A binder for this site has two kinds of chemistry to satisfy at once. The target, a carrier domain-containing protein from Bacillus, presents hydrophobic side chains on its helices, with polar and charged groups close by. Covering an oily surface is generally favorable, but taking water away from a polar neighbor has a cost unless something replaces it.

The target sequence: MKEIKERIINTLVDASEGALDREIIVQVNDDINALSLNSLTIIRWLVNMEDEFDVEFDMEKVVLQDKLIDSFEKLTDYIQNHN

The starting binder, a 126-residue nanobody: EVQLVESGGGVVQPGGSLRLSCAASGFTSDIDFMYWYRQAAGIERELIASIDFEGRTRYVKSVKGRFTISRDNSENTMYLQMNSLRAEDTGLYYCAKLVFYGDPNGNLLLGVEFYWGQGTLVTVSS

Co-folded model of the target and the binder:
């Protein structure tokens, strides 16, 4: 669980291309909306997570129905259940 | 008015090929993912392939190596080339599009919307 969360955070750092670092990300206490991500960062992040974990996200569920991208814990649980 | 229109479905023998198209119109943002889903009788709709606005692709295991997703952004059209078709590929194939609306200069996501086409039928008949 923590190892998966750390990998999720790293994919976000990479997607932000220097705008975010790990210290800023951990300060939002699992409220990803507080980072105010732009559309390009979010798309890069989604692609980076699919590649990192070798999963095919059902994006309607991940982004809209279950809003998994607003919480590292939700993303971690989703990814653990798709191993 | 936004619209996704699939075409190219039909009846084909096992081992055959089909090419599906999805024409997109009326969209005001180029920041997206596009998808093919399929639905067989008695089963929920399942994702089979994705492509983002930069052309990066992913496939589920059951179609990898047989299906190829592509897009032509100048024509606002996505394609699915389906080769080596099998009976289990029979189903209704849907185009879908996830669109992100936001200020590229800001740190805000202003909205996300998901759109479905109406589907095109593929029948693989022995």
């Amino acid at each position: 669980m923590k190892e998966i969360k750390e990998r999720i955070i790293n994919t976000l750092v990479d997607a932000s291309e220097g705008a975010l670092d790990r210290e800023i990300i951990v300060q939002v206490n699992d409220d990803i909306n507080a980072l105010s991500l732009n559309s390009l960062t979010i798309i890069r992040w989604l692609v980076n997570m699919e590649d990192e974990f070798d999963v095919e996200f059902d994006m309607e569920k991940v982004v809209l129905q279950d809003k998994l991208i607003d919480s590292f814990e939700k993303l971690t649980d989703y990814i653990q259940n798709h191993n | 008015e936004v619209q996704l229109v699939e075409s190219g479905g039909g009846v084909v023998q096992p081992g055959g090929s089909l090419r599906l198209s999805c024409a997109a119109s009326g969209f005001t943002s180029d920041i997206d993912f596009m998808y093919w889903y399929r639905q067989a009788a008695g089963i929920e709709r399942e994702l089979i392939a994705s492509i983002d606005f930069e052309g990066r692709t992913r496939y589920v295991k059951s179609v990898k190596g047989r299906f190829t997703i592509s897009r032509d952004n100048s024509e606002n059209t996505m394609y699915l080339q389906m080769n080596s078709l099998r009976a289990e590929d029979t189903g209704l194939y849907y185009c879908a599009k996830l669109v992100f609306y936001g200020d590229p200069n800001g740190n805000l996501l202003l909205g996300v919307e998901f759109y479905w086409g109406q589907g095109t039928l593929v029948t693989v008949s022995s």

All structures and effects on binding here are a prediction model's presumably sensible guesses, not measurements. Residues are numbered sequentially along each chain, not by an antibody scheme.

At the start, binder residues I31, F33, F53 and F100 gather around the target's I43. The long third binding loop, CDR3, also reaches target M59, V63 and L64, while binder R58 forms salt bridges with target D51, D54 and E56. Each design is compared with the reference, the best sequence so far, beginning with this one.

## Design 1: positions 100, 107 and 114

What happens when CDR3 takes F100→H, N107→T and F114→W together?

Result: The design comes out far behind in the prediction. In the reference, F100 rests on target I42 and I43, F114 lies against target E60 and L64, and N107 only grazes the surface. The variant has no reliable placement, so its contacts cannot be read. A polar histidine facing isoleucines is a plausible culprit, but no substitution is isolated.

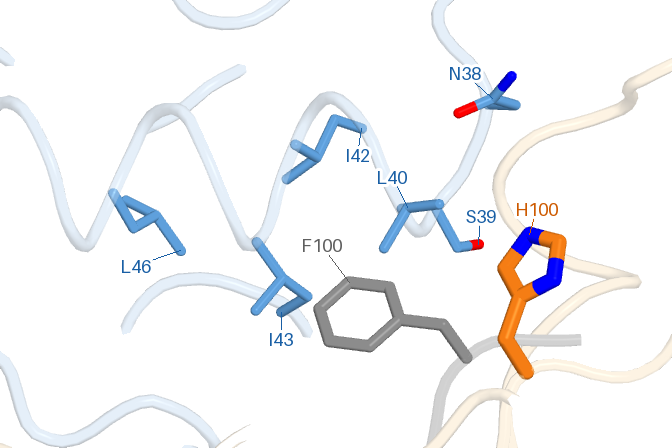
F100→H beside target N38, S39, L40, I42, I43 and L46, with the old side chain gray, the new one orange and target residues blue. The close-ups each come from a single predicted structure, whose polar contacts are dashed; the text follows the consensus of the predictions, so the two can differ.

## Design 2: positions 107, 109 and 112

How does the same loop respond to N107→S, L109→D and V112→P?

Result: Computed binding stays about level, and the reference stands. Position 109 loses its hold on target I42, but binder L108 takes over there and the backbone of P104 gains a hydrogen bond to target N38, which may compensate. P112 meets target V63 and L64 as valine does, and S107 remains peripheral.

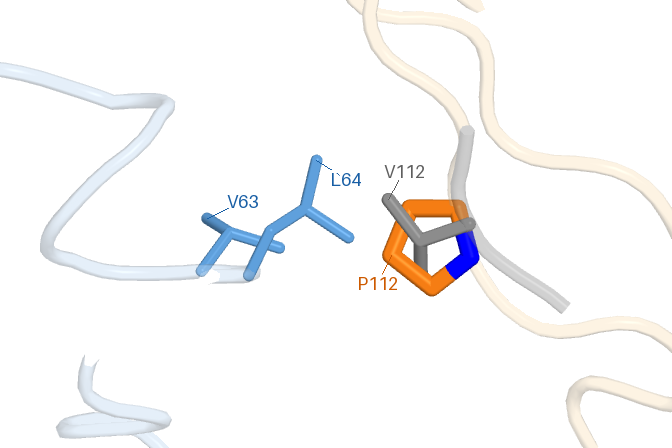
V112→P with target V63 and L64.

## Design 3: position 114

What does F114→R do on its own?

Result: It is predicted to destabilize the complex and is not kept. The phenylalanine that touches target E60 and L64 is gone, and the prediction cannot settle on a bound arrangement. The ring may help support the starting geometry, but there are no dependable new contacts to check this against.

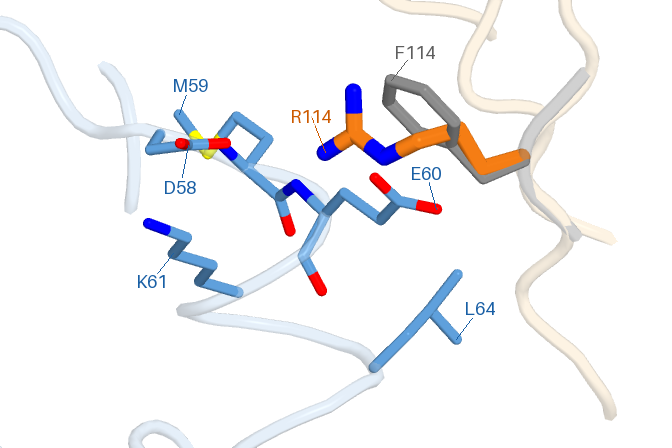
F114→R laid onto the reference pose, near target D58, M59, E60, K61 and L64.

## Design 4: arginine at 108

Does adding a charge to CDR3 with L108→R make a difference?

Result: The prediction is roughly a tie, so leucine stays. Both side chains merely brush the target loop at L37 and N38, which probably leaves little to gain or lose.

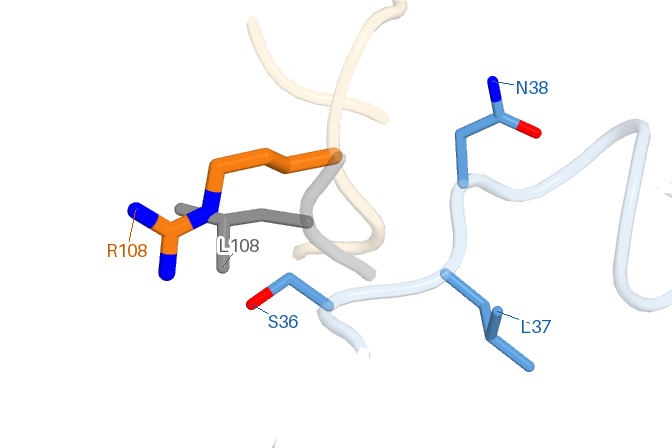
L108→R near target S36, L37 and N38.

## Design 5: asparagine at 108

And a neutral polar side chain, L108→N?

Result: Computed binding hardly moves, and the reference is unchanged. Asparagine only skims target S36 and N38. In this arrangement, the side chain at 108 seems to matter little.

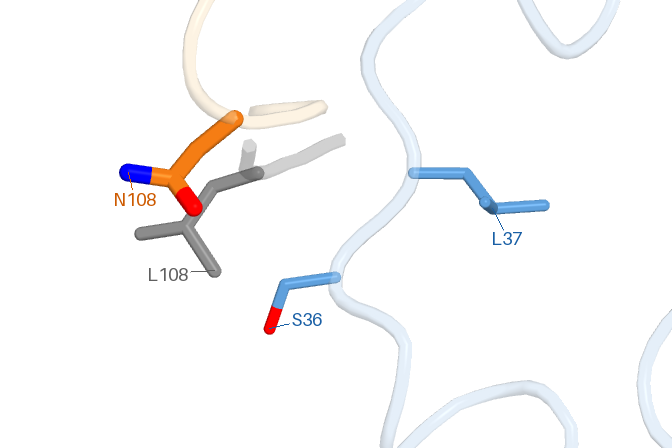
L108→N near target S36 and L37.

## Design 6: position 33

What follows from shrinking a central CDR1 residue with F33→V?

Result: The design finishes about even with the reference in the prediction and is not adopted. Phenylalanine spans target I43, L46, V47 and M59, whereas valine reaches only I43. New polar contacts may offset the loss: binder E54 pairs with target R44, and binder R56 hydrogen-bonds to target N48.

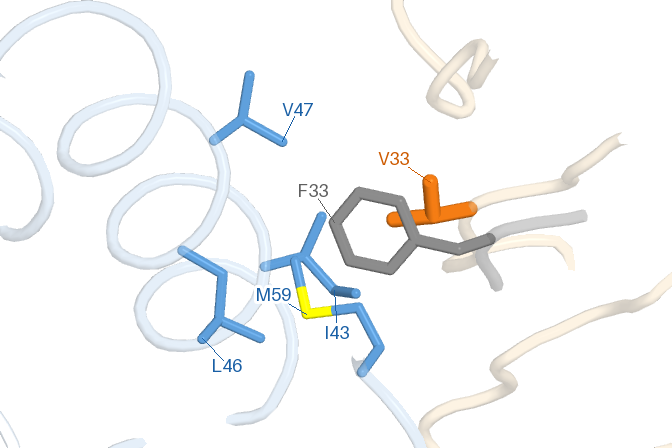
F33→V among target I43, L46, V47 and M59.

## Design 7: position 52

How does a charge reversal in CDR2, D52→K, fare?

Result: Computed binding goes up, and this becomes the reference. Aspartate makes only glancing contact with target I43 and V47, while the longer lysine forms salt bridges with target E50 and E56. The binder shifts, and its R56 pairs with target D51. A few contacts lapse, including binder F33 with target L46 and binder L98 with target V63.

The likely lesson is electrostatic: a negative charge near an acidic patch gives way to a positive one with the reach to engage it.

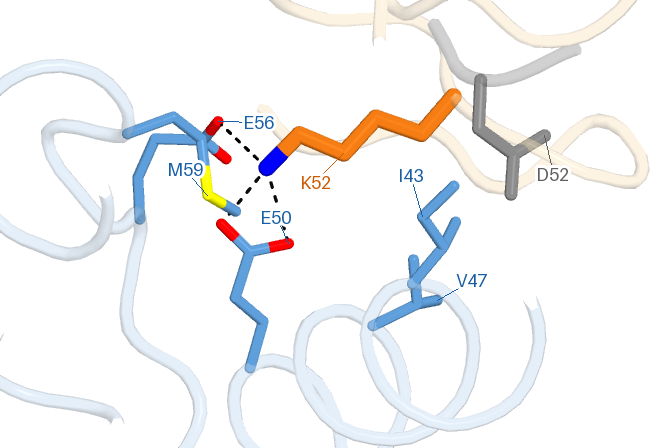
D52→K with target I43, V47, E50, E56 and M59.

## Design 8: positions 58, 100 and 109

With K52 in place, what do R58→N, F100→T and L109→I do?

Result: Together they are predicted to destabilize the complex, so none is kept. R58 forms salt bridges with target D54 and E56 and a hydrogen bond to the backbone of target V55; the shorter, neutral asparagine holds only E56. T100 keeps target I43 but loses L46, and I109 lets go of target S39 and I42. The binder moves and finds other contacts, such as its Y37 with target D58, which apparently do not make up the difference. Any of the substitutions could contribute.

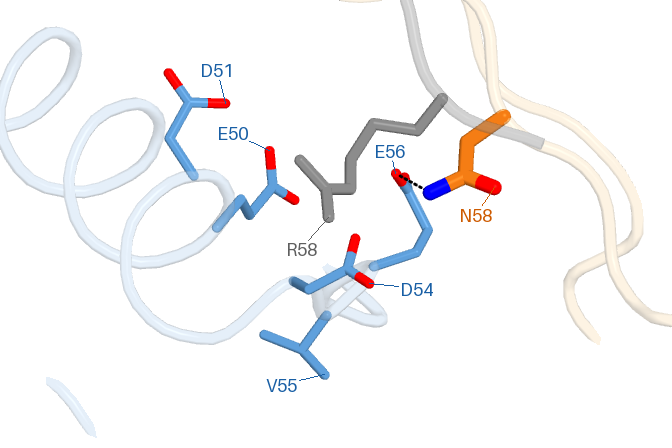
R58→N beside target E50, D51, D54, V55 and E56.

## Design 9: position 53

What is the effect of adding a hydroxyl in CDR2 with F53→Y?

Result: Predicted stability is essentially unchanged, and phenylalanine stays. Either ring sits against target I43, and the hydroxyl picks up no steady partner.

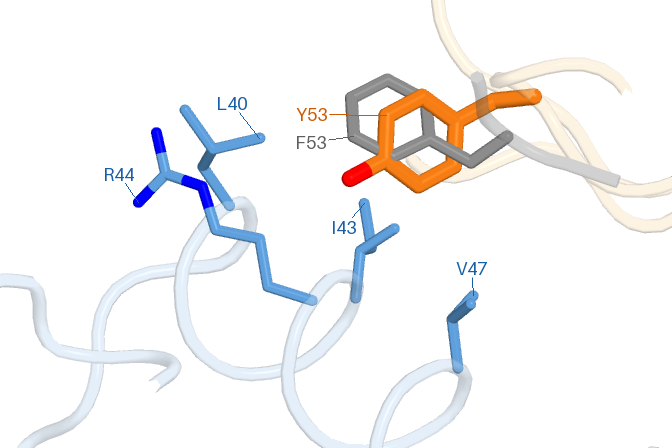
F53→Y with target L40, I43, R44 and V47.

## Design 10: position 107

How does CDR3 take a proline, N107→P?

Result: The design comes out ahead in the prediction and is the new reference. Position 107 hydrogen-bonds to target S39 through its backbone both before and after the substitution. Nearby, binder P104 gains a backbone-to-backbone hydrogen bond with target L40. Proline restricts how a chain can bend, so it may favor a loop shape that fits the start of this target helix.

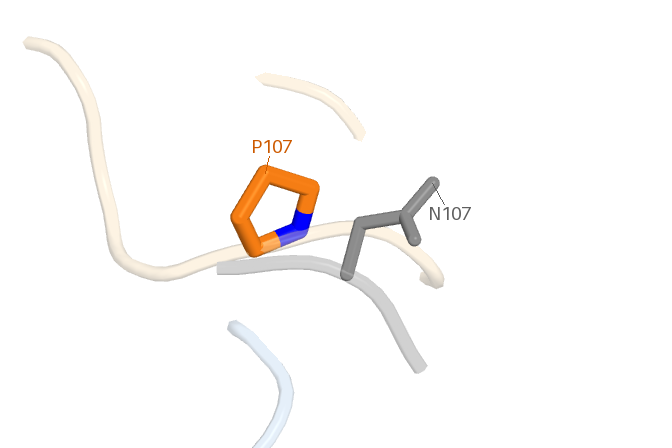
N107→P, with no target residue close enough to be drawn.

## Design 11: position 50

Does an extra methyl group in CDR2, S50→T, matter?

Result: Computed binding holds steady, and serine is retained. Both residues sit at the fringe of target E56, and no new contact appears.

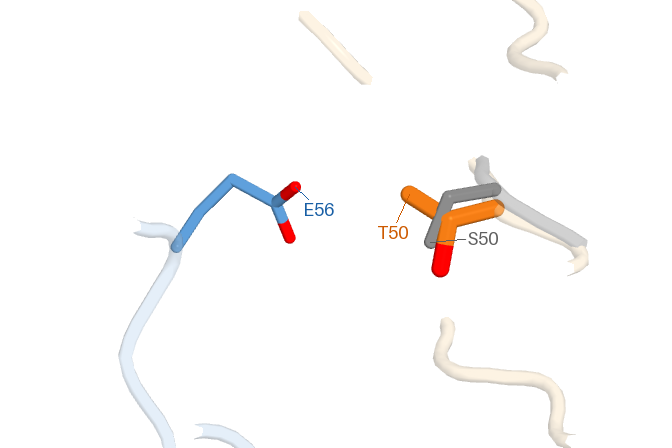
S50→T near target E56.

## Design 12: positions 110, 112 and 114

What comes of combining L110→I, V112→P and F114→R?

Result: The combination is predicted to stabilize the complex, and all three join the reference. Going into this design, F114 no longer has a lasting contact with the target, whereas R114 forms a salt bridge with target E60. P112 keeps target V63 but gives up L64, and position 110 stays unengaged. Binder L98 also meets target E60, and the backbone of L108 bonds to target S39.

F114→R lowers computed binding in design 3, where it removes an engaged ring. Here that cost seems to be gone, although the accompanying substitutions could also explain the difference.

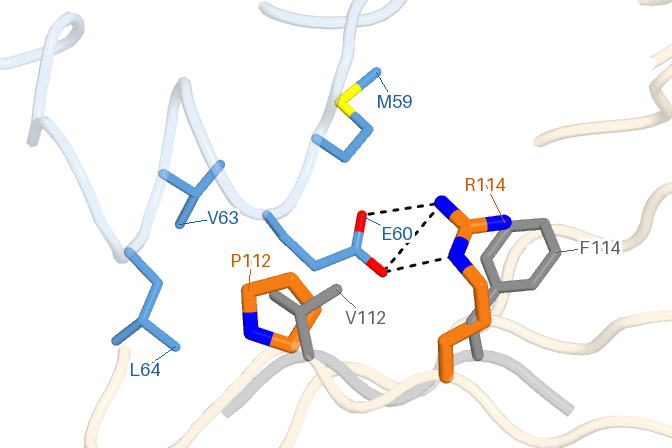
V112→P and F114→R with target M59, E60, V63 and L64.

## Design 13: tyrosine at 114

What if this position becomes aromatic again, with R114→Y?

Result: Computed binding goes down, so arginine stays. Tyrosine only brushes target M59 and E60, the salt bridge disappears, and binder L98 loses E60 too. This single substitution suggests that the charge pair contributes in the current arrangement.

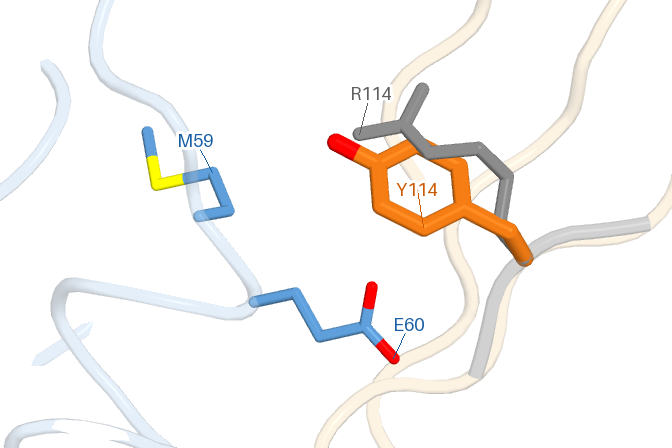
R114→Y beside target M59 and E60.

## Design 14: position 30

What does removing an acidic side chain from CDR1, D30→G, do?

Result: The prediction barely distinguishes the two, and the reference holds. Neither residue has a persistent target contact, so shedding negative charge away from the interface appears to do little.

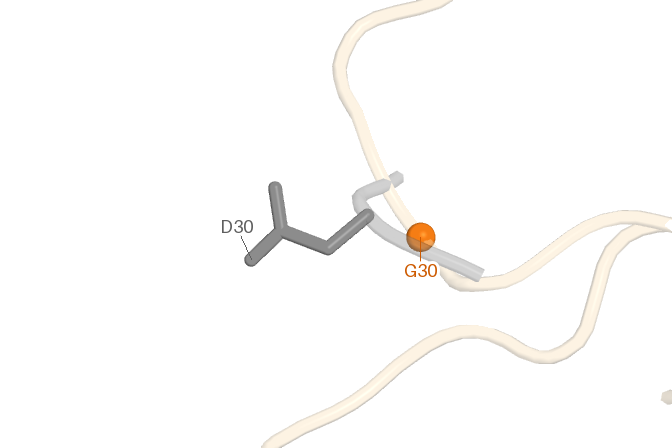
D30→G, with no target residue near enough to show.

## Design 15: positions 31, 56 and 106

How does one substitution in each binding loop, I31→M, R56→L and G106→T, play out?

Result: Computed binding drops sharply, and the design is set aside. Leucine cannot reproduce R56's salt bridge with target D51 or its hydrogen bond to target N48, and it scarcely reaches target V47. Binder M31 and F53 both lose target I43. T106 keeps glycine's backbone bonds to target S39, so the visible damage points to positions 31 and 56, though their shares cannot be separated.

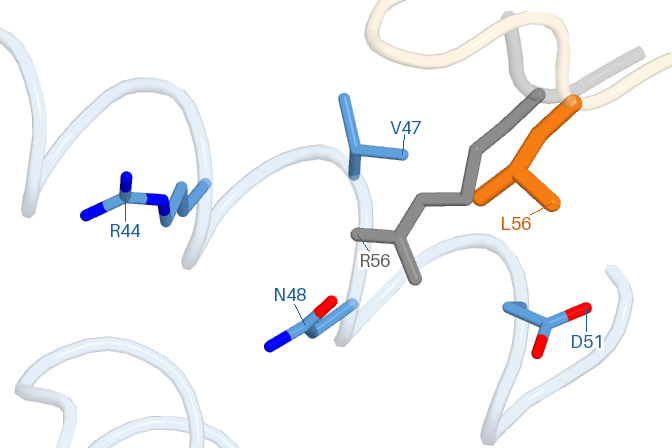
R56→L with target R44, V47, N48 and D51.

## Design 16: positions 107, 108 and 112

What about larger hydrophobic residues in CDR3: P107→L, L108→F and P112→W?

Result: This design falls behind in the prediction and is not carried forward. W112 reaches target L46 and M59 in place of V63. F108 keeps the backbone bond to target S39 but loses leucine's fit against S39 and I42, while position 107 stays marginal. Binder L98 and R114 also lose close packing with target E60. Added bulk, the loss of the prolines, or both may disturb the loop's fit.

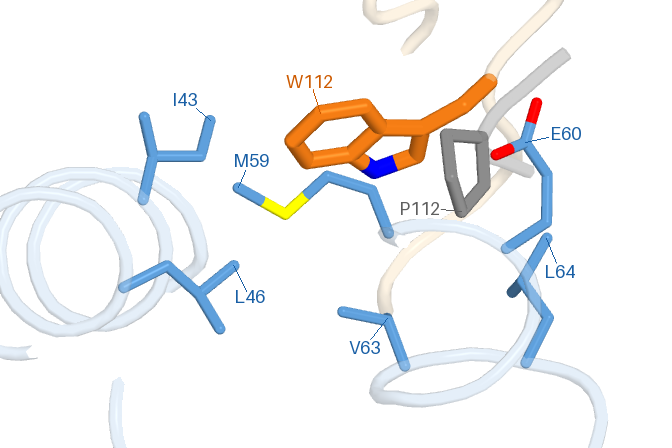
P112→W among target I43, L46, M59, E60, V63 and L64.

## Design 17: threonine at 52

What happens with a short, neutral side chain in CDR2, K52→T?

Result: The substitution is predicted to destabilize the complex, and lysine stays. Threonine makes only a faint contact with target V47, and the salt bridges to target E50 and E56 vanish. Lysine beats both aspartate and threonine in these predictions, which suggests that its charge and reach matter beyond simply removing an acid.

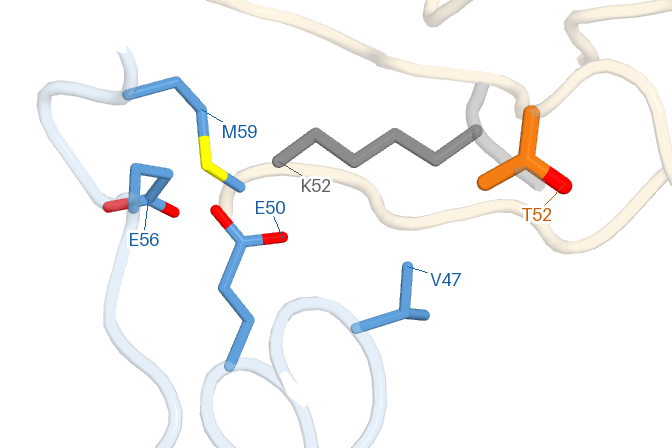
K52→T with target V47, E50, E56 and M59.

## The overall best

Design 12 is the best of the series and comes out far ahead of the start in the prediction. It carries D52→K, N107→P, L110→I, V112→P and F114→R, and its modelled interface is only moderately certain.

Its sequence: EVQLVESGGGVVQPGGSLRLSCAASGFTSDIDFMYWYRQAAGIERELIASIKFEGRTRYVKSVKGRFTISRDNSENTMYLQMNSLRAEDTGLYYCAKLVFYGDPNGPLLIGPERYWGQGTLVTVSS

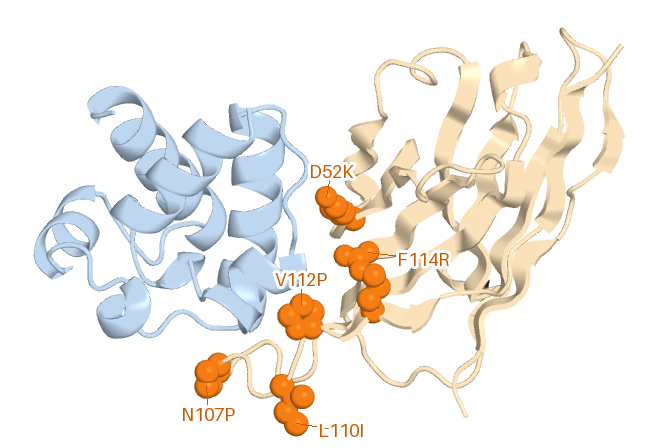
The whole final complex, with the target pale blue, the binder pale orange and the side chains that differ from the start as orange spheres.

## What this target wants

The predictions favor a hydrophobic center flanked by long, positively charged side chains. Binder I31, F33, F53 and F100 cover target I43 and its neighbors, with valine tolerated at 33 and tyrosine at 53. Around them, binder K52 pairs with target E50 and E56, R56 with target D51, R58 with target D54 and E56, and R114 with target E60. Single substitutions support K52 and R114, although arginine at 114 depends on context. The case for R56 and R58 rests on combined changes.

Near target S39 and L40, the predictions favor hydrogen bonds from the CDR3 backbone, with proline at binder position 107. They disfavor short or neutral replacements for the basic residues, and combinations that put a polar residue at 100 or crowd 107, 108 and 112 with larger hydrophobic side chains.